The starting design is a nanobody (VHH) modelled against a helical patch on a bacterial putative C-factor.

Target sequence: MQSLEEENVFTQFLINALGPLKIVKAFLPSLNTNAKLVFLTSKMGSVGDNNSGAYYGYRASKAALNAIAVSLARDLSPKGISVGIFHPGMVATQMTGGQGIPTIESARGLIERIESLNLNNSGKFFHQNGEELPW

Starting nanobody: QVQLQESGGGLVQAGGSLRLSCAASGSISRFFLMDWDRQAPGKQRELVATITTRGLPLYADSVKGRFTISRDNAKNTVYLQMNSLKPEDTAVYYCNAASFSRSGRRSDYWGQGTQVTVSS

Predicted starting complex, target first:
Amino acid sequence: MQSLEEENVFTQFLINALGPLKIVKAFLPSLNTNAKLVFLTSKMGSVGDNNSGAYYGYRASKAALNAIAVSLARDLSPKGISVGIFHPGMVATQMTGGQGIPTIESARGLIERIESLNLNNSGKFFHQNGEELPW
Amino acid sequence: QVQLQESGGGLVQAGGSLRLSCAASGSISRFFLMDWDRQAPGKQRELVATITTRGLPLYADSVKGRFTISRDNAKNTVYLQMNSLKPEDTAVYYCNAASFSRSGRRSDYWGQGTQVTVSS
């Protein structure tokens, strides 16, 4: 709790939740029937999976993104547009110190999730590996 | 059932090049992904490169800039052009194709592999 600053929390909501919604709003008139909208979220945004606490802003902002994406899934279903809500896994990057799965493996898993995405599974929360995650 | 056959492996000096081919017994347009994986002795199999039905390539960081994956749907063949080869690239290279069954389960088809040996 030591480094919690309200401005940082607000910024995370702006970037992680509002930002994606604004992008959808801007592109919505240009979307074709049967388009797929995909949101990269995080397992850390799962309230049901949160055993470790902390990360208040990040967790909250990703949970907010999840809620926004579910609403879009419901609202856009009549237009034939499906919505994917995908956790990319813990990806090995310089930011993670090399911990996690290789970036190509995460990307391959996300491509598989996108390929399998349809109106029947629209608005569900999936890990890149195919596991359905708790909200 | 589609069968995959790799070819083009062999022995090459470091800095050299090889082109691997993966010929499918049927249309590759039905696969949403086609991959090259490799496995060195005593190591786990690793994903090296992948290509989508639309031709979008993705690469492991260890080979980016040196390897190029491509597909030729008319010939039902996927290629891996390997340039600037290093001894660390020594492995058996496997071709893989992925599709979904009618039940929505992922199905994978693997080739037998082709050996690539890079001498120092």

Numbering runs sequentially along each chain and follows no antibody scheme. All structures and outcomes here come from computation, with nothing measured experimentally.

The target offers hydrophobic Ile104 and Ile111 alongside charged Arg108, Glu112 and Glu115. Binder Leu47, Thr50 and Leu58 cover Ile104, while Leu33 and Thr52 meet Ile111. Target Arg108 lies against binder Leu33 and Leu47, forms a salt bridge with Asp35 and hydrogen-bonds to Asn96. Binder Phe32 and Phe100 rest on Glu112 and Glu115, and binder Arg106 pairs with Glu112. Each step modifies the incumbent, meaning the best design so far, and is compared with it.

## Step 1: S29T

The first replacement is S29T, and predicted binding holds. Neither serine nor the slightly bulkier threonine makes lasting contact with the target from this CDR1 position, so the added methyl group probably has nothing to act on. Ser29 stays.

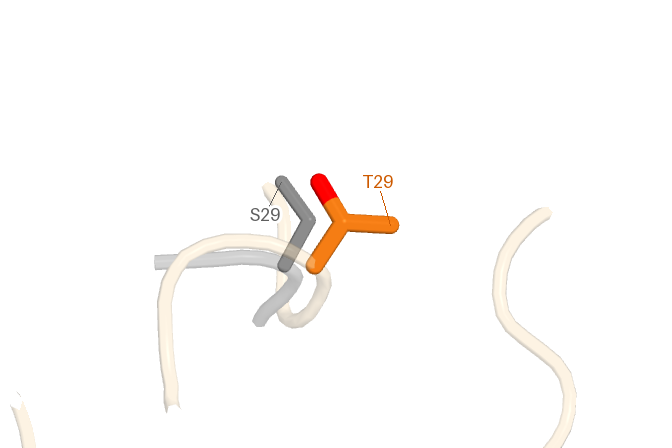
S29T, with the old side chain in gray and the new in orange; target residues are blue in close-ups, but none is near enough to appear here. Only one of the repeated predictions is pictured each time, with dashes for its possible hydrogen bonds; some don't hold up in repeat predictions, and the text doesn't count them.

## Step 2: L58Y

L58Y appears detrimental to predicted binding. In CDR2, Leu58 sits against target Ile104, whereas tyrosine lies on Ala107 and Ile111 instead. The larger ring finds other partners, but they seem not to make up for leaving Ile104. Leu58 is kept.

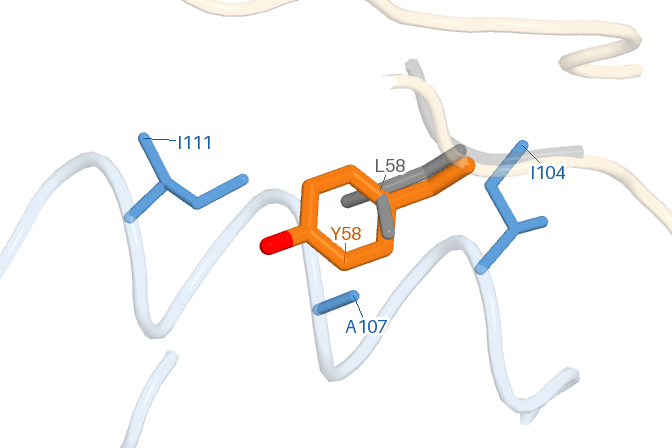
L58Y beside target Ile104, Ala107 and Ile111.

## Step 3: R106M

If R106M is engineered into this binder, the target is expected to find it a far looser partner. Arg106 in CDR3 lies against target Glu112 and forms a salt bridge with it, although it also sits near the positive Arg108. Methionine removes that possible repulsion but only grazes Glu112. The attraction and packing are apparently worth more than the repulsion costs, and Arg106 stays.

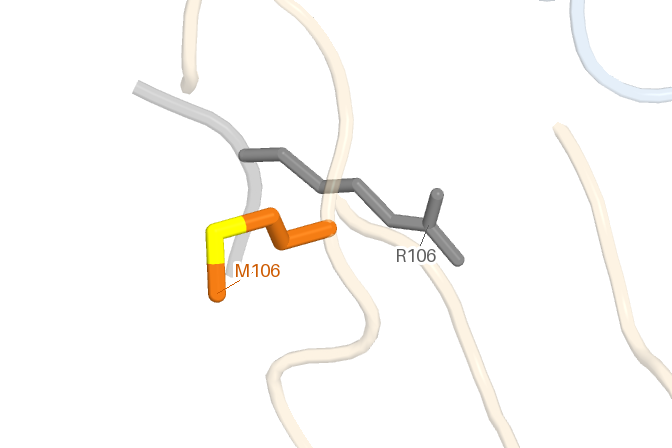
R106M, with the old binder laid onto the new pose and no target residue close enough to draw.

## Step 4: L58M and F100N

Here L58M and F100N together keep predicted binding steady. Binder Met58 retains target Ile104 and also reaches Ile111. In CDR3, Phe100 spans target Glu112, Glu115 and Ser116, while the smaller asparagine merely brushes Glu112. Binder Arg106 also loses its packing and salt bridge with Glu112.

Methionine's reach may offset these losses, but the paired replacements cannot be separated. The result also cautions against explaining step 3 by the salt bridge alone. Neither replacement is carried forward.

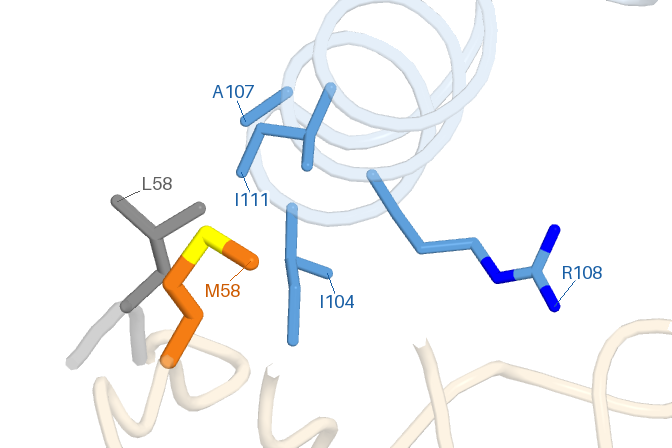
L58M with target Ile104, Ala107, Arg108 and Ile111.

## Step 5: L58S

When L58S is introduced into the incumbent, modelled binding declines sharply. Short, polar serine only skims target Ile104 and Ala107, giving up leucine's close contact with Ile104. Taken with tyrosine and methionine, this suggests that the position needs a hydrophobic side chain of the right length and shape to cover that isoleucine. Leu58 remains.

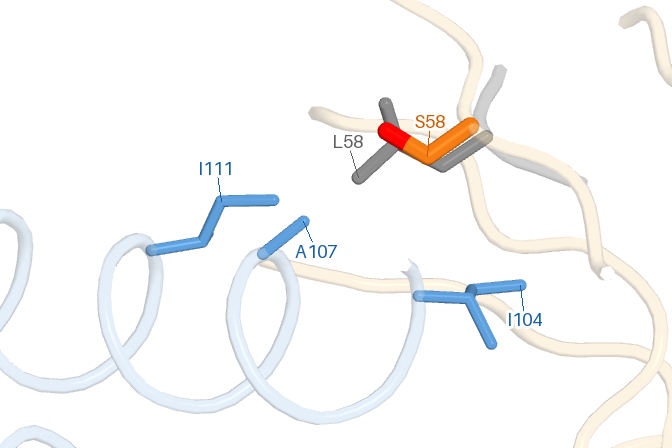
L58S near target Ile104, Ala107 and Ile111.

## Step 6: D35H

The replacement this time is D35H, and predicted binding worsens greatly. Asp35 in CDR1 sets its negative carboxylate against target Arg108. Histidine is bulkier and mostly neutral, so it cannot supply the same salt bridge. That is a plausible cause, but the variant cannot be placed reliably on the target, leaving its contacts unknown. Asp35 stays.

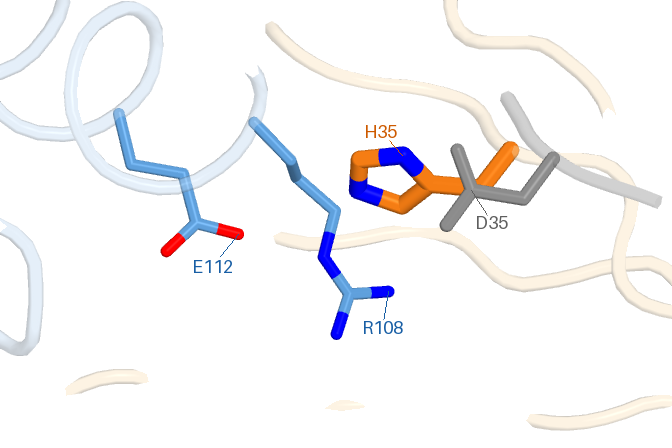
D35H with target Arg108 and Glu112.

## Step 7: N96F

N96F appears inconsequential for computed binding. Asn96 in CDR3 hydrogen-bonds to target Arg108, and phenylalanine lies against the same residue, as aromatic rings often do with arginine. Meanwhile, binder Leu33 loses touch with target Ile111. The exchange seems roughly even, which suggests that this hydrogen bond is replaceable. The incumbent keeps Asn96.

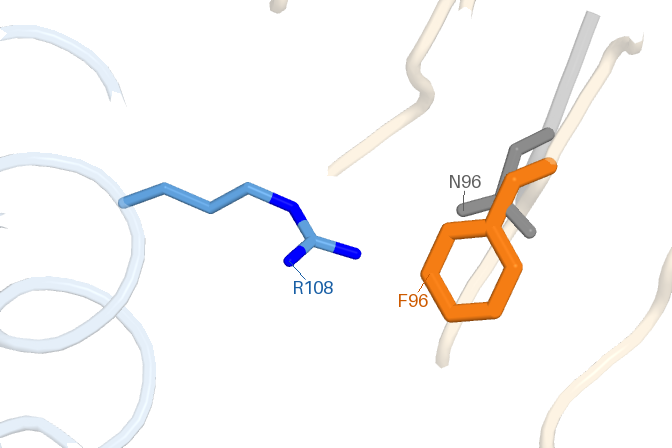
N96F next to target Arg108.

## Step 8: T50D and F100K

With T50D and F100K built in, the nanobody is predicted to be a much looser partner. In the incumbent, Thr50 of CDR2 touches target Ile104, and Phe100 covers Glu112, Glu115 and Ser116. The variant has no trustworthy bound arrangement.

Aspartate could be costly beside a hydrophobic isoleucine. Lysine might suit the glutamates in charge, yet it lacks phenylalanine's broad face. Either replacement or both could be responsible, and both are dropped.

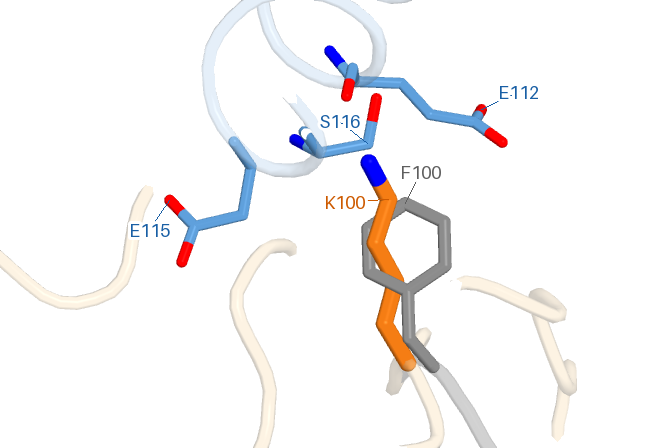
F100K, with the variant laid onto the earlier design's pose beside target Glu112, Glu115 and Ser116.

## Step 9: L33F and L58M

Here L33F with L58M lowers predicted binding. Phe33 in CDR1 keeps leucine's contacts with target Arg108 and Ile111 and adds Glu112, while Met58 again adds Ile111 to Ile104. Binder Thr50 gains contact with Arg108, but Phe32 comes off Glu112 and Phe100 comes off Glu115.

The larger ring may disturb its aromatic neighbours, although it is not tested apart from Met58. New contacts at the replaced positions can evidently come with losses elsewhere. The incumbent is unchanged.

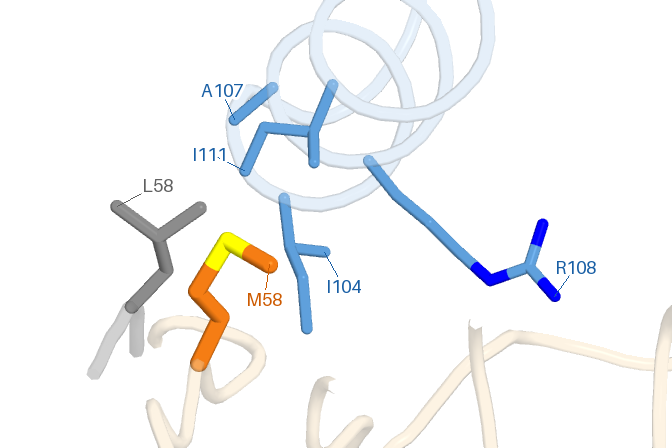
L58M among target Ile104, Ala107, Arg108 and Ile111.

## Step 10: L33K and F100I

When L33K and F100I enter the incumbent, computed binding falls steeply. The modelled placement is too uncertain to show new contacts. Lysine would bring a positive charge to where Leu33 touches target Arg108 and Ile111, which should suit neither. Isoleucine may also cover less of Glu112, Glu115 and Ser116 than Phe100 does. The blame cannot be apportioned, and neither replacement is kept.

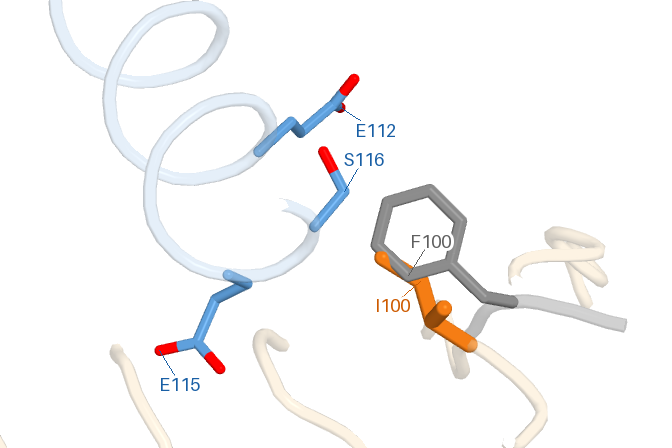
F100I with target Glu112, Glu115 and Ser116.

## Step 11: D108E

The replacement in question is D108E, and predicted binding improves. This is the binder's own position 108, in CDR3. Neither aspartate nor glutamate holds a consistent target contact here, so the contacts do not explain the gain. The longer side chain might bring its negative charge nearer target Arg108, but that is conjecture. Glu108 joins the incumbent.

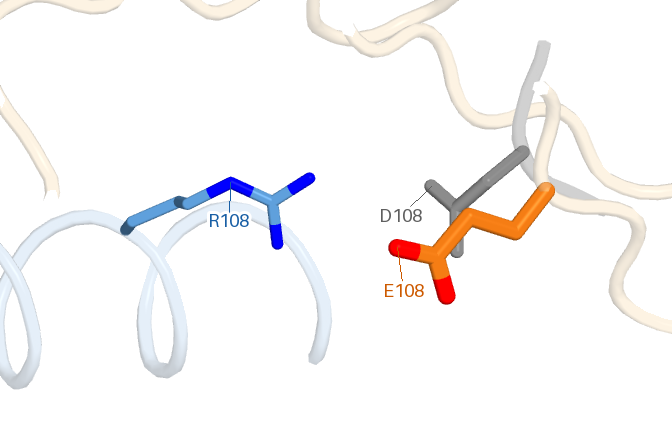
Binder replacement D108E with the target's Arg108.

## Step 12: D35W and T50N

D35W with T50N appears strongly detrimental to predicted binding, and no dependable pose emerges. Tryptophan puts a large neutral ring in place of the charge that pairs with target Arg108. Asparagine is more polar than the threonine that touches target Ile104. The outcome echoes D35H and fits a need for aspartate at binder position 35, though T50N may contribute. Both are discarded.

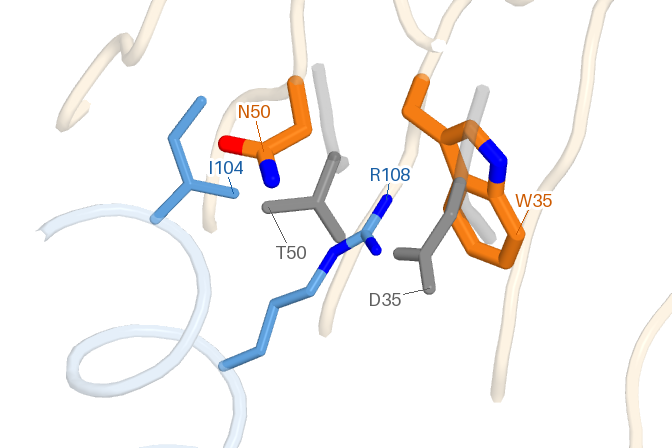
T50N and D35W with target Ile104 and Arg108.

## Step 13: T53R

If T53R is engineered into the incumbent, the target is expected to find it a tighter partner. Thr53 in CDR2 has no stable contact with the target, whereas the long, positive arginine reaches Glu115 and forms a salt bridge. The gain probably comes from adding this pairing without giving up an existing contact. Arg53 is carried forward alongside Glu108.

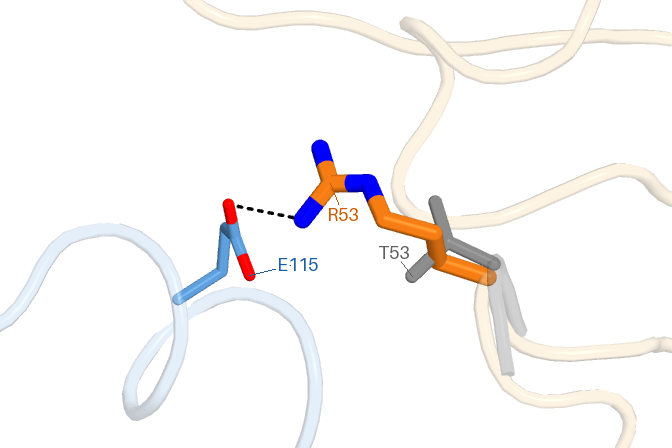
T53R with target Glu115.

## Step 14: G104H and R106K

Here G104H and R106K leave modelled binding about level. Binder Gly104 in CDR3 has no regular target contact, and histidine only brushes target Asn118. Lys106 behaves like arginine, lying against target Glu112 and pairing with it while remaining near Arg108. Binder Glu108 also gains a salt bridge to target Arg108, with no clear net benefit.

Set against R106M, this suggests that positive charge matters more at position 106 than which basic residue supplies it. Neither replacement is adopted.

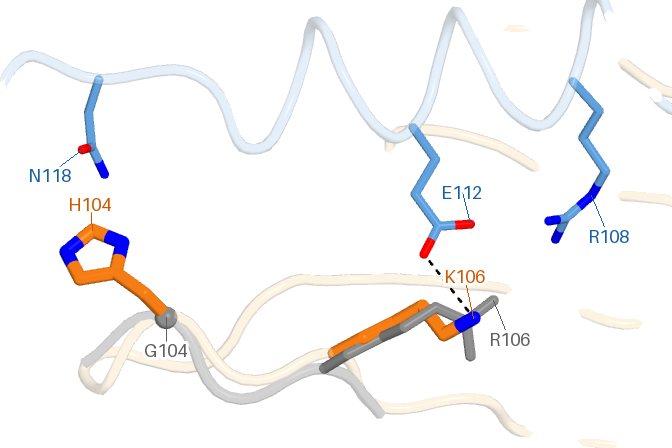
R106K and G104H with target Arg108, Glu112 and Asn118.

## Step 15: L33V and Y59H

When L33V and Y59H are introduced, predicted binding improves. The shorter Val33 keeps target Arg108 but loses Ile111. In CDR2, His59 makes only glancing contact with target Ile104, just as tyrosine does. Binder Asp35 retains its salt bridge to Arg108 without the close packing, and Asn96 loses its hydrogen bond.

These losses do not account for an improvement, and neither replacement can be credited alone. Both enter the incumbent.

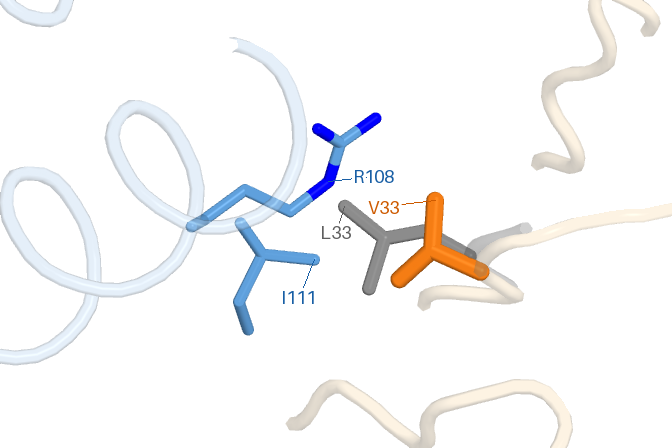
L33V with target Arg108 and Ile111.

## Step 16: V33D and T50Y

The replacements here are V33D and T50Y, and predicted binding worsens greatly. Where Val33 rests on target Arg108, aspartate sits near the like charges of Glu112 and Glu115. Tyr50 trades threonine's contact with target Ile104 for Arg108 and Ile111.

The whole binder shifts: Leu58 gains target Ala107 and Ile111, Phe32 leaves Glu112 and Glu115, and Thr52 leaves Ile111. Charge repulsion and added bulk could each contribute. Neither replacement is retained.

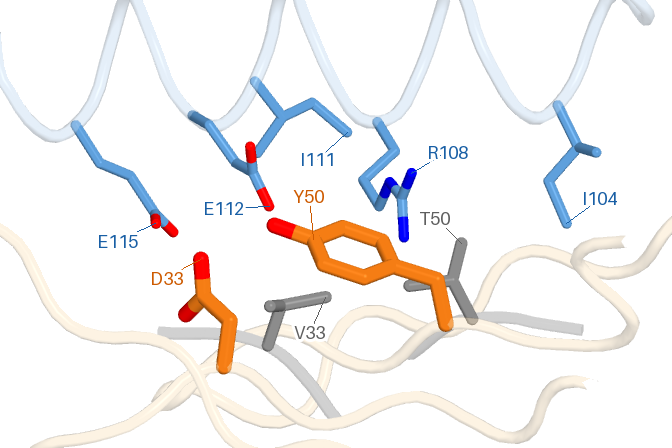
T50Y and V33D with target Ile104, Arg108, Ile111, Glu112 and Glu115.

## The resulting design

The best design is the incumbent from step 15, carrying L33V, T53R, Y59H and D108E. It is predicted to bind far better than the start, and its interface is modelled with confidence.

Final nanobody: QVQLQESGGGLVQAGGSLRLSCAASGSISRFFVMDWDRQAPGKQRELVATITRRGLPLHADSVKGRFTISRDNAKNTVYLQMNSLKPEDTAVYYCNAASFSRSGRRSEYWGQGTQVTVSS

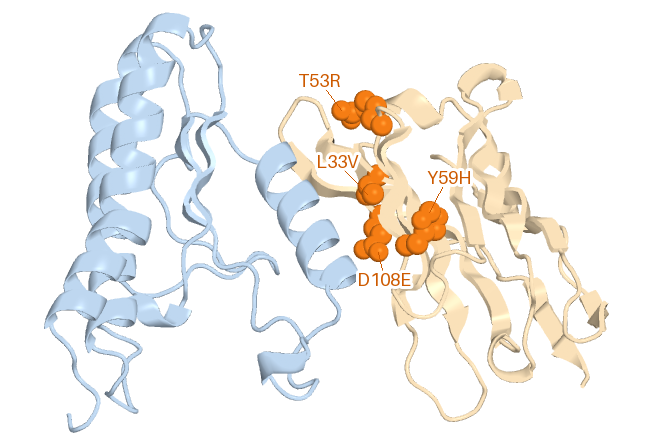
The whole final complex, with the target pale blue, the binder pale orange and side chains that differ from the start as orange spheres.

The predictions favor a binder that matches this target's charges: Asp35 for target Arg108, Arg53 for Glu115, and arginine or possibly lysine at 106 for Glu112. They also favor covering target Ile104 with Leu58, supported by Leu47 and Thr50, while Thr52 meets Ile111. Phe32 and Phe100 lie across the glutamates, although Phe100 can give way to asparagine in the company of Met58. A modest hydrophobic residue suits binder position 33, with valine favored when paired with His59. Glutamate is preferred over aspartate at binder position 108, for reasons the contacts leave open.

The clearest changes to avoid, on these predictions, are removing the charge at binder position 35 or 106 and putting serine or tyrosine at 58. Charged or bulky residues at 33 and replacements of Thr50 also look unfavorable, though that evidence comes only from paired changes.